The target was a putative FlgJ-related protein from Fluviicoccus, and the sequence used may represent just one of its domains.

Target sequence: MICDWPMRPNNSSLATSKPRLLPRLLAVGLSLIAAAAQARPAPPPWAAMGARLQTLNREILADRQRVDAIARQYLSSDDISEDDFNWLKLNAEKYGLEPRQRGDRNFFNALLSRMDVVPPSLALAQGWLEYGWRKPKPTRFPPACAPRCMAGNRTLAPEDMHAWVLTINTEPAGANFRTVRAQLRQQKRPLSGRTLAPALEPLTSEHGRYTARLTTVIRQFKMDRWDP

The binder was a 117-residue nanobody, or VHH, which began as: DVQLVESGGGVVQPGGSLRLSCVASGYALSEANVGWYRQAPGKEREKVAHITRSNFQSYADSAKGRFTISRDESKNTVYLQMNSLRPEDTAAYYCRAINLDDAFLYWGQGTLVTVSS

Backbone model:
Amino acid sequence: MICDWPMRPNNSSLATSKPRLLPRLLAVGLSLIAAAAQARPAPPPWAAMGARLQTLNREILADRQRVDAIARQYLSSDDISEDDFNWLKLNAEKYGLEPRQRGDRNFFNALLSRMDVVPPSLALAQGWLEYGWRKPKPTRFPPACAPRCMAGNRTLAPEDMHAWVLTINTEPAGANFRTVRAQLRQQKRPLSGRTLAPALEPLTSEHGRYTARLTTVIRQFKMDRWDP
Amino acid sequence: DVQLVESGGGVVQPGGSLRLSCVASGYALSEANVGWYRQAPGKEREKVAHITRSNFQSYADSAKGRFTISRDESKNTVYLQMNSLRPEDTAAYYCRAINLDDAFLYWGQGTLVTVSS
């Protein structure tokens, strides 16, 4: 099931071509036929987006490591460079942290609760539900919330995966997702899309049906292979 | 607008004393971690002492036993009492206040300390 996509064009015609050429071309054709007979299955239509989301998540994880290093140095010795301070300030603004949190430890914990990965399988499954990945380029990357919770015509561009991830990491309706994700980290459990999908429910309008459909799609297409 | 203004620097003989002051306006220093730093000619800036907003004090090895950091909340001021001064204490001294929860980091302009015969 997973190896065959219902809407993918079939390119196997080259692999099954009969030799129709002169004998000398048949020798070259045998080389081409042998290569075609070993042709790999085409990647799923979401593979490129999955890889891009993995790259984004690696960048977020690197930023988390920098936050951890700064926190260790600052909390033990009150030592922070102006570059690190400015970088923290920029990221606090990016992740929508409000001033007035108590204690420096609370600042780092608050930032790390938002500066974290979103399993790629969640975005890939949403793309399936909204667009079916039947076309090579979806015109819009669907928002994190179901259509009924969107205000007006606000939509994310298909190429704007950074905004999609940031929406989950900053919106008030994403707070449950971020809490469950932090709990999984504390428990040293995997950050999988199937595990986290139910926590997206406050971002949807379908009373859990949408997140159940995400889980089903992730499992059906083994989209969790893109997850950490 | 937040400002930190250092004062109390000057020229003293070895073995002498100076008291540096860091006065803040626009922010309560009781809400910040406050440090004294110094930069000698040709050297990098180094921390000398700091006081946390919970009043925990810490000193560099070069300052222990000679310098004392303190806070006067009624004057919004942090002091560095420097005793038994040595020629190697000659530097520009800077006050820094920081509170990451408020996205707050400010330096003063510095005050010169010269220890020479």

The site was a largely helical surface of the target, including Tyr74, Glu82, Phe85, Leu88, Lys89, Phe107 and Phe108, together with a loop running from Asp78 to Ser81. Residues are numbered sequentially along each chain, not by an antibody scheme. All structures and outcomes described here were predicted by computer, and none was measured.

The first candidate had lysine in place of Arg53, in the binder's CDR2, and was predicted to bind more tightly. The starting design could not be placed reliably on the target, whereas this one could. Lys53 itself made no consistent contact, so the interface did not explain the gain. This candidate became the baseline, the design on which further substitutions were made and against which they were judged.

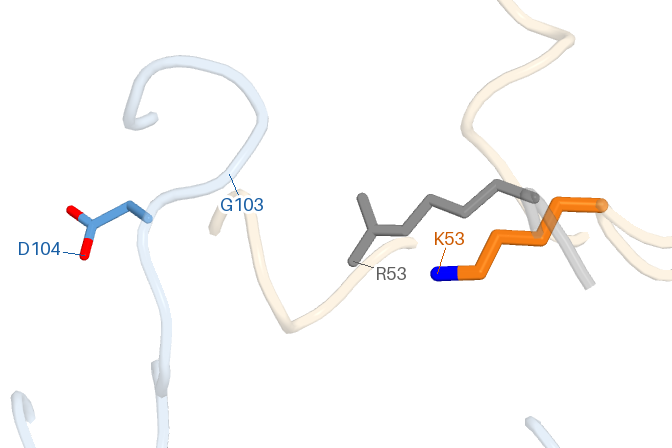
Lysine (orange) in place of Arg53 (gray), with target residues Gly103 and Asp104 in blue. Dashes in these pictures mark polar contacts in a single prediction; the text counts only contacts that most of the models share.

Four CDR3 substitutions came together next: valine in place of Arg96, phenylalanine in place of both Asn99 and Leu100, and serine in place of Leu105. Predicted affinity decreased sharply. In the baseline, Arg96 formed a salt bridge with target Asp79 and a hydrogen bond to the backbone of target Ile80. Leu100 lay against the target's Tyr74, Leu88, Phe107 and Phe108, Leu105 rested on its Phe85 and Lys89, and Asn99 was peripheral. With a charge pair and both hydrophobic contacts altered at once, no single substitution could be blamed.

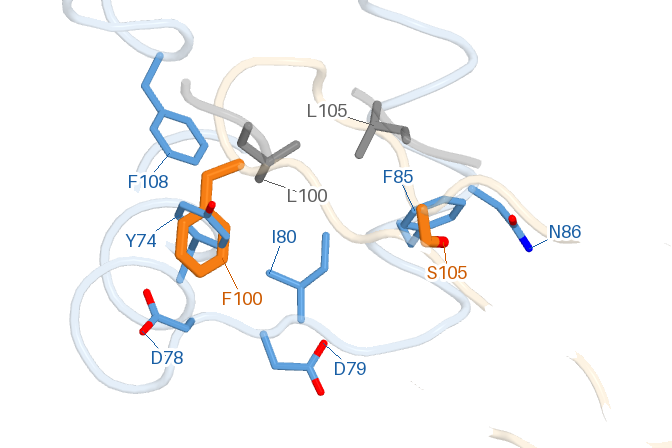
Phenylalanine in place of Leu100 and serine in place of Leu105, laid onto the baseline's pose beside target Tyr74, Ile80, Phe85 and Phe108.

Glutamate in place of Leu105, tried alone, was predicted to be very harmful. The leucine had covered target Phe85 and Lys89, with its backbone hydrogen-bonded to the latter, and the candidate had no dependable binding geometry. A nearby lysine might seem to invite an acid, but stripping water from a carboxylate to set it against a phenyl ring probably cost more than any charge attraction repaid.

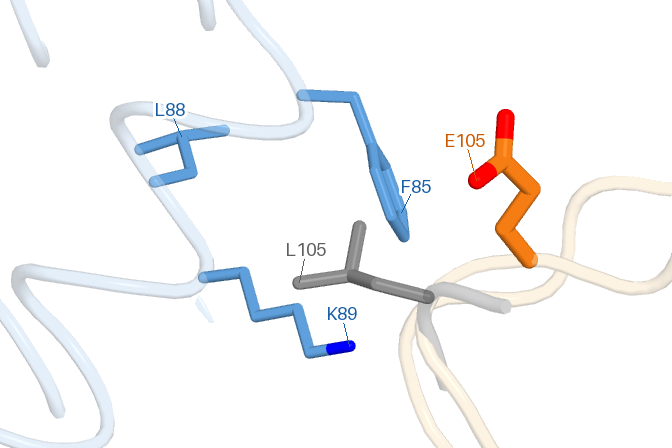
Glutamate in place of Leu105, with target Phe85, Leu88 and Lys89.

With glutamate in place of Asp102 and phenylalanine in place of Tyr106, the nanobody was predicted to bind more weakly. In CDR3, Asp102 had shared a backbone-to-backbone hydrogen bond with target Arg100, while Tyr106 only grazed target Phe85 and Lys89. Both substitutions were conservative, and these contacts did not explain why the placement became uncertain.

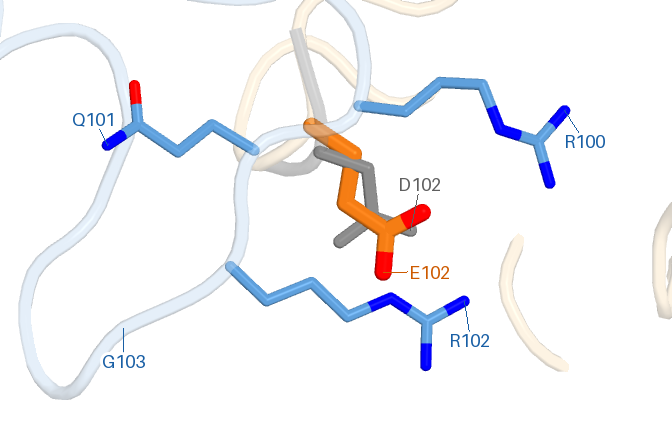
Glutamate in place of Asp102, with the target stretch from Arg100 to Gly103.

Tyrosine in place of Thr52, paired with leucine in place of Asn99, greatly decreased predicted affinity. Thr52 in CDR2 had brushed target Asp78, and Asn99 in CDR3 had brushed target Tyr74. No convincing complex emerged with the replacements. Light contact need not mean spare room, and either bulkier, less polar side chain may have disturbed the fit.

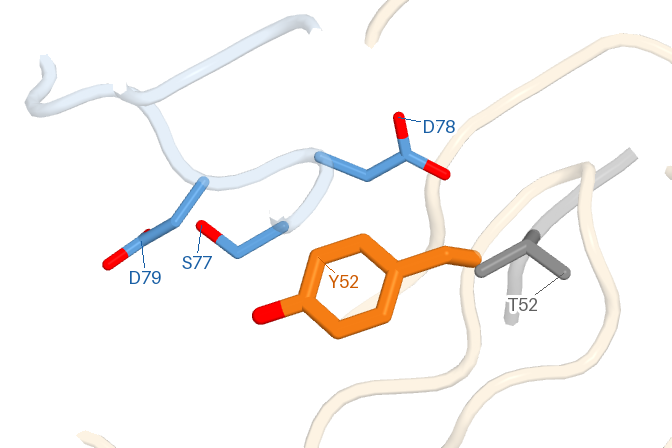
Tyrosine in place of Thr52, with target Ser77, Asp78 and Asp79.

A candidate with isoleucine in place of Leu100 and valine in place of Leu105 was predicted to bind much more weakly. Both leucines had lain on the target's hydrophobic surface, and without them the nanobody found no reliable position. Isoleucine and valine are also hydrophobic, but they branch closer to the backbone, and valine is shorter. Shape or reach therefore seemed to matter at one or both positions.

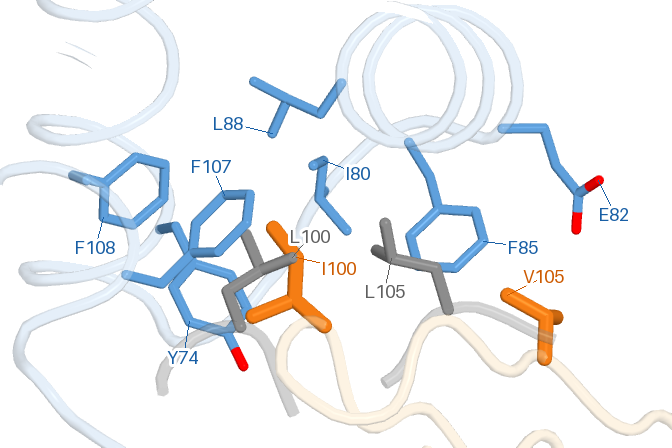
Isoleucine in place of Leu100 and valine in place of Leu105, with target Tyr74, Phe85, Leu88, Phe107 and Phe108.

Isoleucine in place of Ala97 was predicted to be harmful. The alanine, near the base of CDR3, had made only glancing contact with target Phe85, so there was little direct interaction to lose. The candidate's placement was uncertain, perhaps because the larger side chain displaced the loop and its neighbor Arg96.

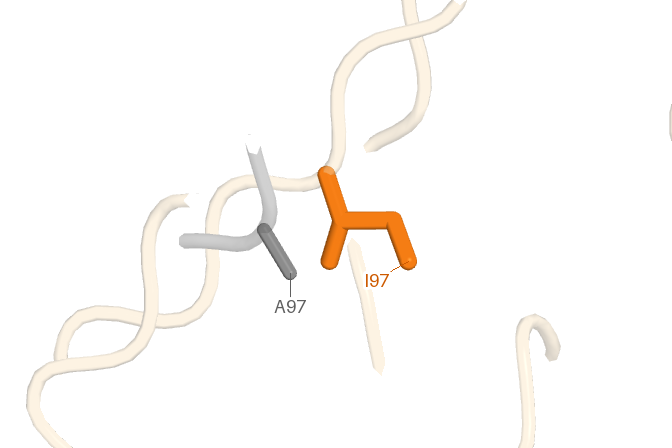
Isoleucine in place of Ala97, with no target residue near enough to be drawn.

Another candidate combined lysine in place of both Asn33 and His50, asparagine in place of Arg96, and tyrosine in place of Ala97. Its predicted affinity decreased steeply. Asn33 in CDR1 had hydrogen-bonded to the backbone of target Asp78, while His50 in CDR2 had leaned on target Asp79, the salt-bridge partner of binder Arg96. Adding lysines near these acids gave no credible complex. General charge complementarity may have been a poor exchange for specific bonds, although bulk at binder position 97 could also have contributed.

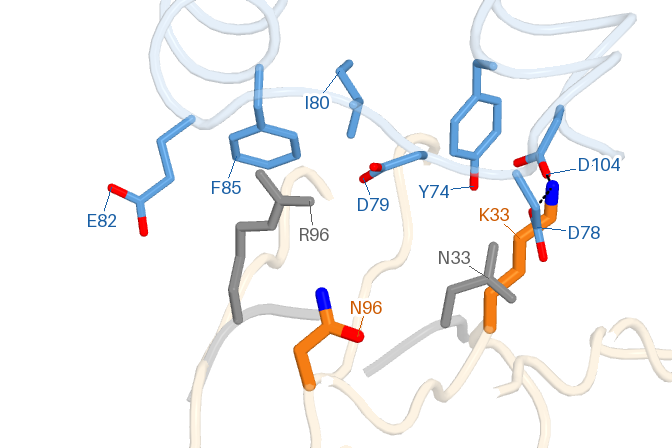
Lysine in place of Asn33 and asparagine in place of Arg96, with target Asp78, Asp79, Ile80 and Phe85.

Lysine in place of Arg96, isoleucine in place of Leu100, phenylalanine in place of Leu105 and tryptophan in place of Tyr106 were together predicted to be harmless, though with no gain to carry forward. Lys96 preserved the bonds to target Asp79 and Ile80. Ile100 kept the leucine's partners and added target Ile80, Phe105 extended its reach to target Leu88 and Phe107, and Trp106 stayed marginal. Each position had retained its chemical character. Since isoleucine was tolerated here, valine at binder position 105 became the likelier culprit in the earlier pair.

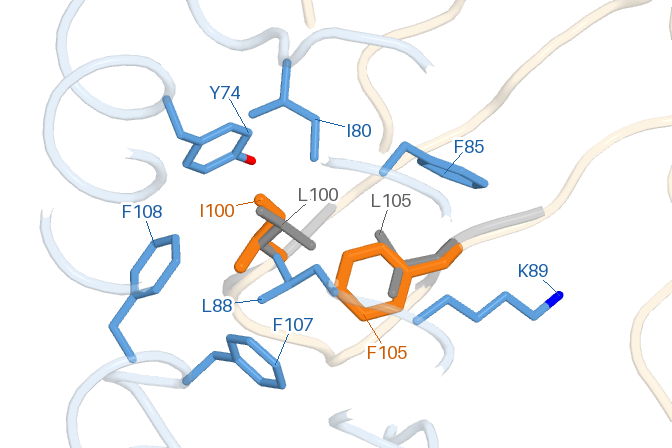
Isoleucine in place of Leu100 and phenylalanine in place of Leu105, with target Tyr74, Ile80, Phe85, Leu88, Lys89 and Phe107.

Phenylalanine in place of Asn99 with glutamate in place of Leu100 was predicted to be severely harmful. The modelled complex lost its definition. Glutamate would have brought a charge among the target's Tyr74, Leu88, Phe107 and Phe108, where leucine had been well matched. That was a plausible cause, but the large ring replacing the lightly engaged Asn99 could not be ruled out.

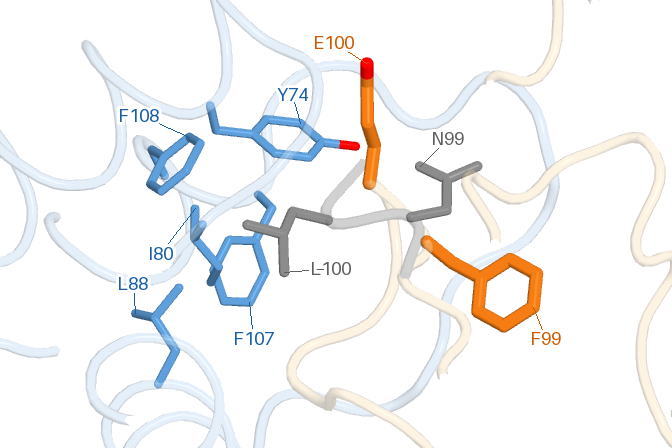
Glutamate in place of Leu100 and phenylalanine in place of Asn99, laid onto the baseline's pose beside target Tyr74, Ile80, Leu88, Phe107 and Phe108.

Arginine in place of Ile98 and tyrosine in place of Asp101 gave a candidate predicted to bind more weakly. In CDR3, Ile98 had nestled against the target's Tyr74, Ile80 and Phe85, while Asp101 only skirted its Tyr74, Asp104, Arg105 and Phe107. The candidate settled into no clear orientation. A long, charged arginine probably suited the isoleucine's nonpolar surroundings poorly, though the tyrosine's share was unknown.

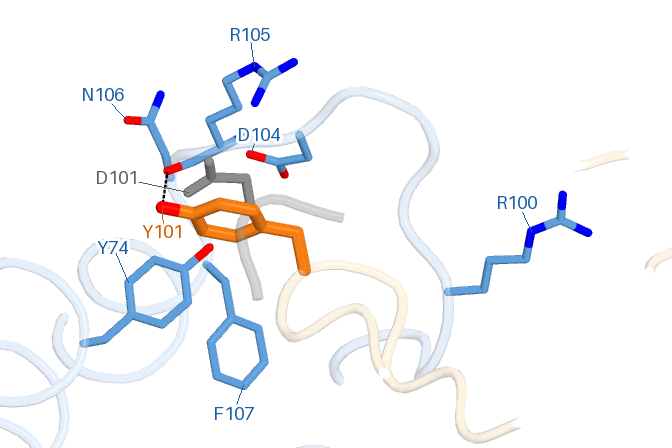
Tyrosine in place of Asp101, with target Tyr74, Arg100, Asp104, Arg105 and Phe107.

With serine in place of Asn99 and isoleucine in place of Leu100, predicted affinity increased. Ser99 remained peripheral, while Ile100 gave up a backbone hydrogen bond to target Tyr74 and added target Phe85 to its hydrophobic partners. The whole nanobody shifted. Its Asn33 switched a hydrogen bond from target Asp78 to target Tyr74, its His50 met target Asp78, and its Lys53 gained a salt bridge to target Asp104, while its Arg45 lost one to target Glu82. The benefit may have come from this resettling as much as from either side chain. Both substitutions entered the baseline.

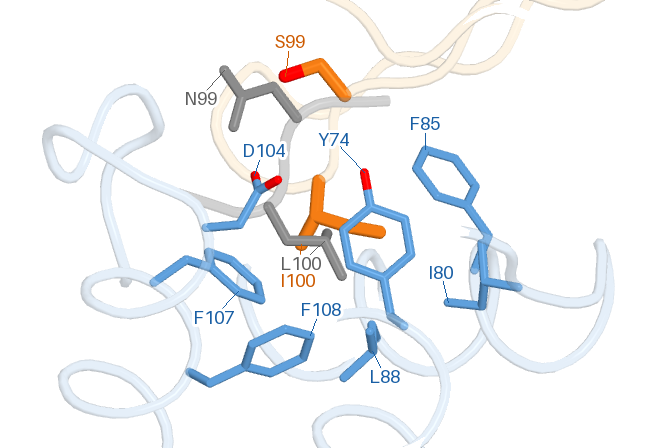
Isoleucine in place of Leu100 and serine in place of Asn99, with target Tyr74, Phe85, Leu88, Asp104, Phe107 and Phe108.

Leucine in place of both Ala32 and Ala103, serine in place of Thr52 and histidine in place of Ile98 were jointly predicted to be helpful. Ser52 hydrogen-bonded to target Asp78, where the baseline's threonine had no lasting contact. His98 traded the isoleucine's contacts with target Tyr74 and Phe85 for a hydrogen bond to the backbone of target Asp78 and a seat against target Asp79 and Ile80. Leu103 reached target Phe107, whereas alanine had only skimmed target Phe85 and Lys89. Position 32 in CDR1 stayed out of the interface. Elsewhere, binder His50 gained contact with target Asp79, binder Lys53 lost its salt bridge, and binder Asp101 lost hydrogen bonds to the backbone of target Arg102 and Gly103. Polar groups at the acidic loop and added hydrophobic cover plausibly outweighed those losses, but no substitution could take sole credit. All four joined the baseline.

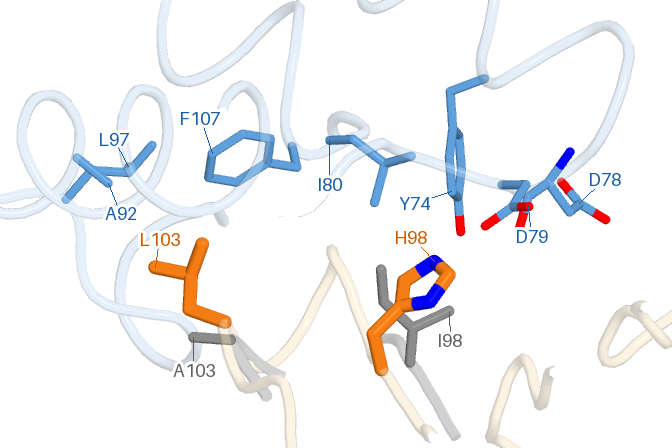
Histidine in place of Ile98 and leucine in place of Ala103, with target Tyr74, Asp78, Asp79, Ile80 and Phe107.

Proline in place of Asp102 left predicted affinity about the same. The aspartate by now only grazed target Pro99, and proline lightly touched both that residue and target Arg100, while binder Leu105 lost contact with target Glu82. This edge of CDR3 apparently needed no charge and tolerated a stiffer backbone. The baseline kept its aspartate.

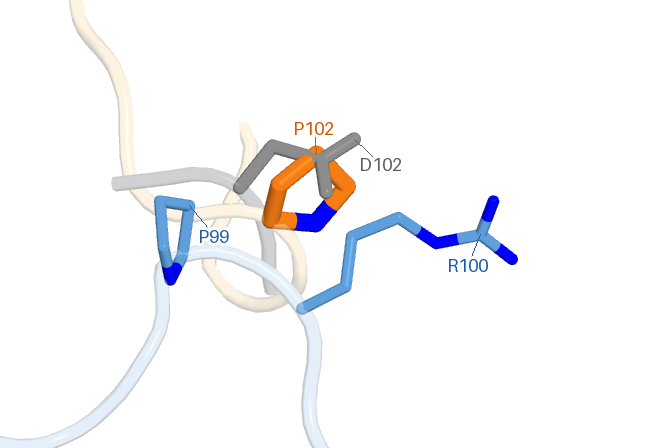
Proline in place of Asp102, with target Pro99 and Arg100.

Threonine in place of Gln57 with leucine in place of Phe104 was predicted to be harmless but no improvement. Neither side chain at position 57, in CDR2, engaged the target, and leucine, like the phenylalanine before it in CDR3, merely brushed target Phe85. Such slight involvement probably explained the indifference, and neither substitution was kept.

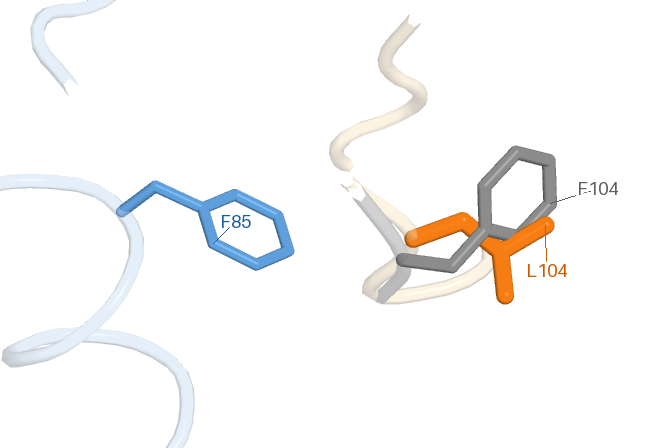
Leucine in place of Phe104, with target Phe85.

The best design overall carried Leu32, Ser52, Lys53, His98, Ser99, Ile100 and Leu103. It was predicted to bind far more tightly than the starting nanobody, although its modelled interface was only moderately certain.

Final sequence: DVQLVESGGGVVQPGGSLRLSCVASGYALSELNVGWYRQAPGKEREKVAHISKSNFQSYADSAKGRFTISRDESKNTVYLQMNSLRPEDTAAYYCRAHSIDDLFLYWGQGTLVTVSS

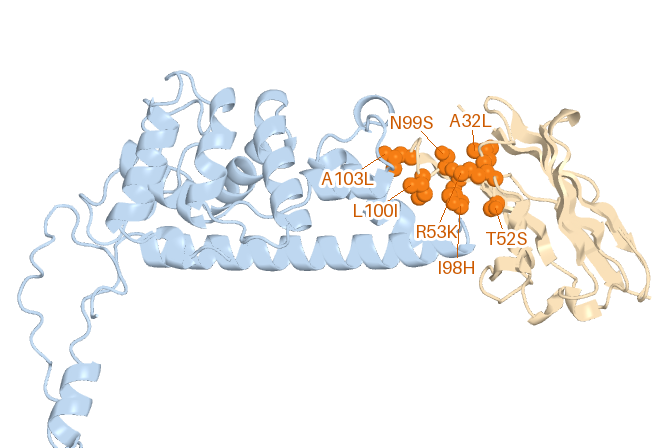
The final complex, with the target in pale blue, the binder in pale orange, and side chains that differ from the start as orange spheres.

The predictions favored a binder that met two different surfaces. For the target's hydrophobic patch of Tyr74, Ile80, Phe85, Phe107 and Phe108, they favored isoleucine or leucine at binder position 100 and leucine at 105, where phenylalanine was also tolerated. Leucine at 103 extended this cover as part of a helpful group. For the target's acidic Asp78 and Asp79, they favored a positive charge at binder position 96, either arginine or lysine, supported by hydrogen bonds from the binder's Asn33, Ser52 and His98 and by contact from its His50. The framework also took part, with Lys47 forming a salt bridge to target Asp79 and Trp107 a hydrogen bond to target Glu82.

The clearest things to avoid in the binder, each predicted to be harmful alone, were glutamate at 105 and isoleucine in place of the small Ala97. Less certainly, because they came only in combinations, the predictions disfavored short side chains at 105, glutamate or phenylalanine at 100, loss of the charge at 96, arginine at 98, lysines at 33 and 50, and bulky residues at 52 and 99.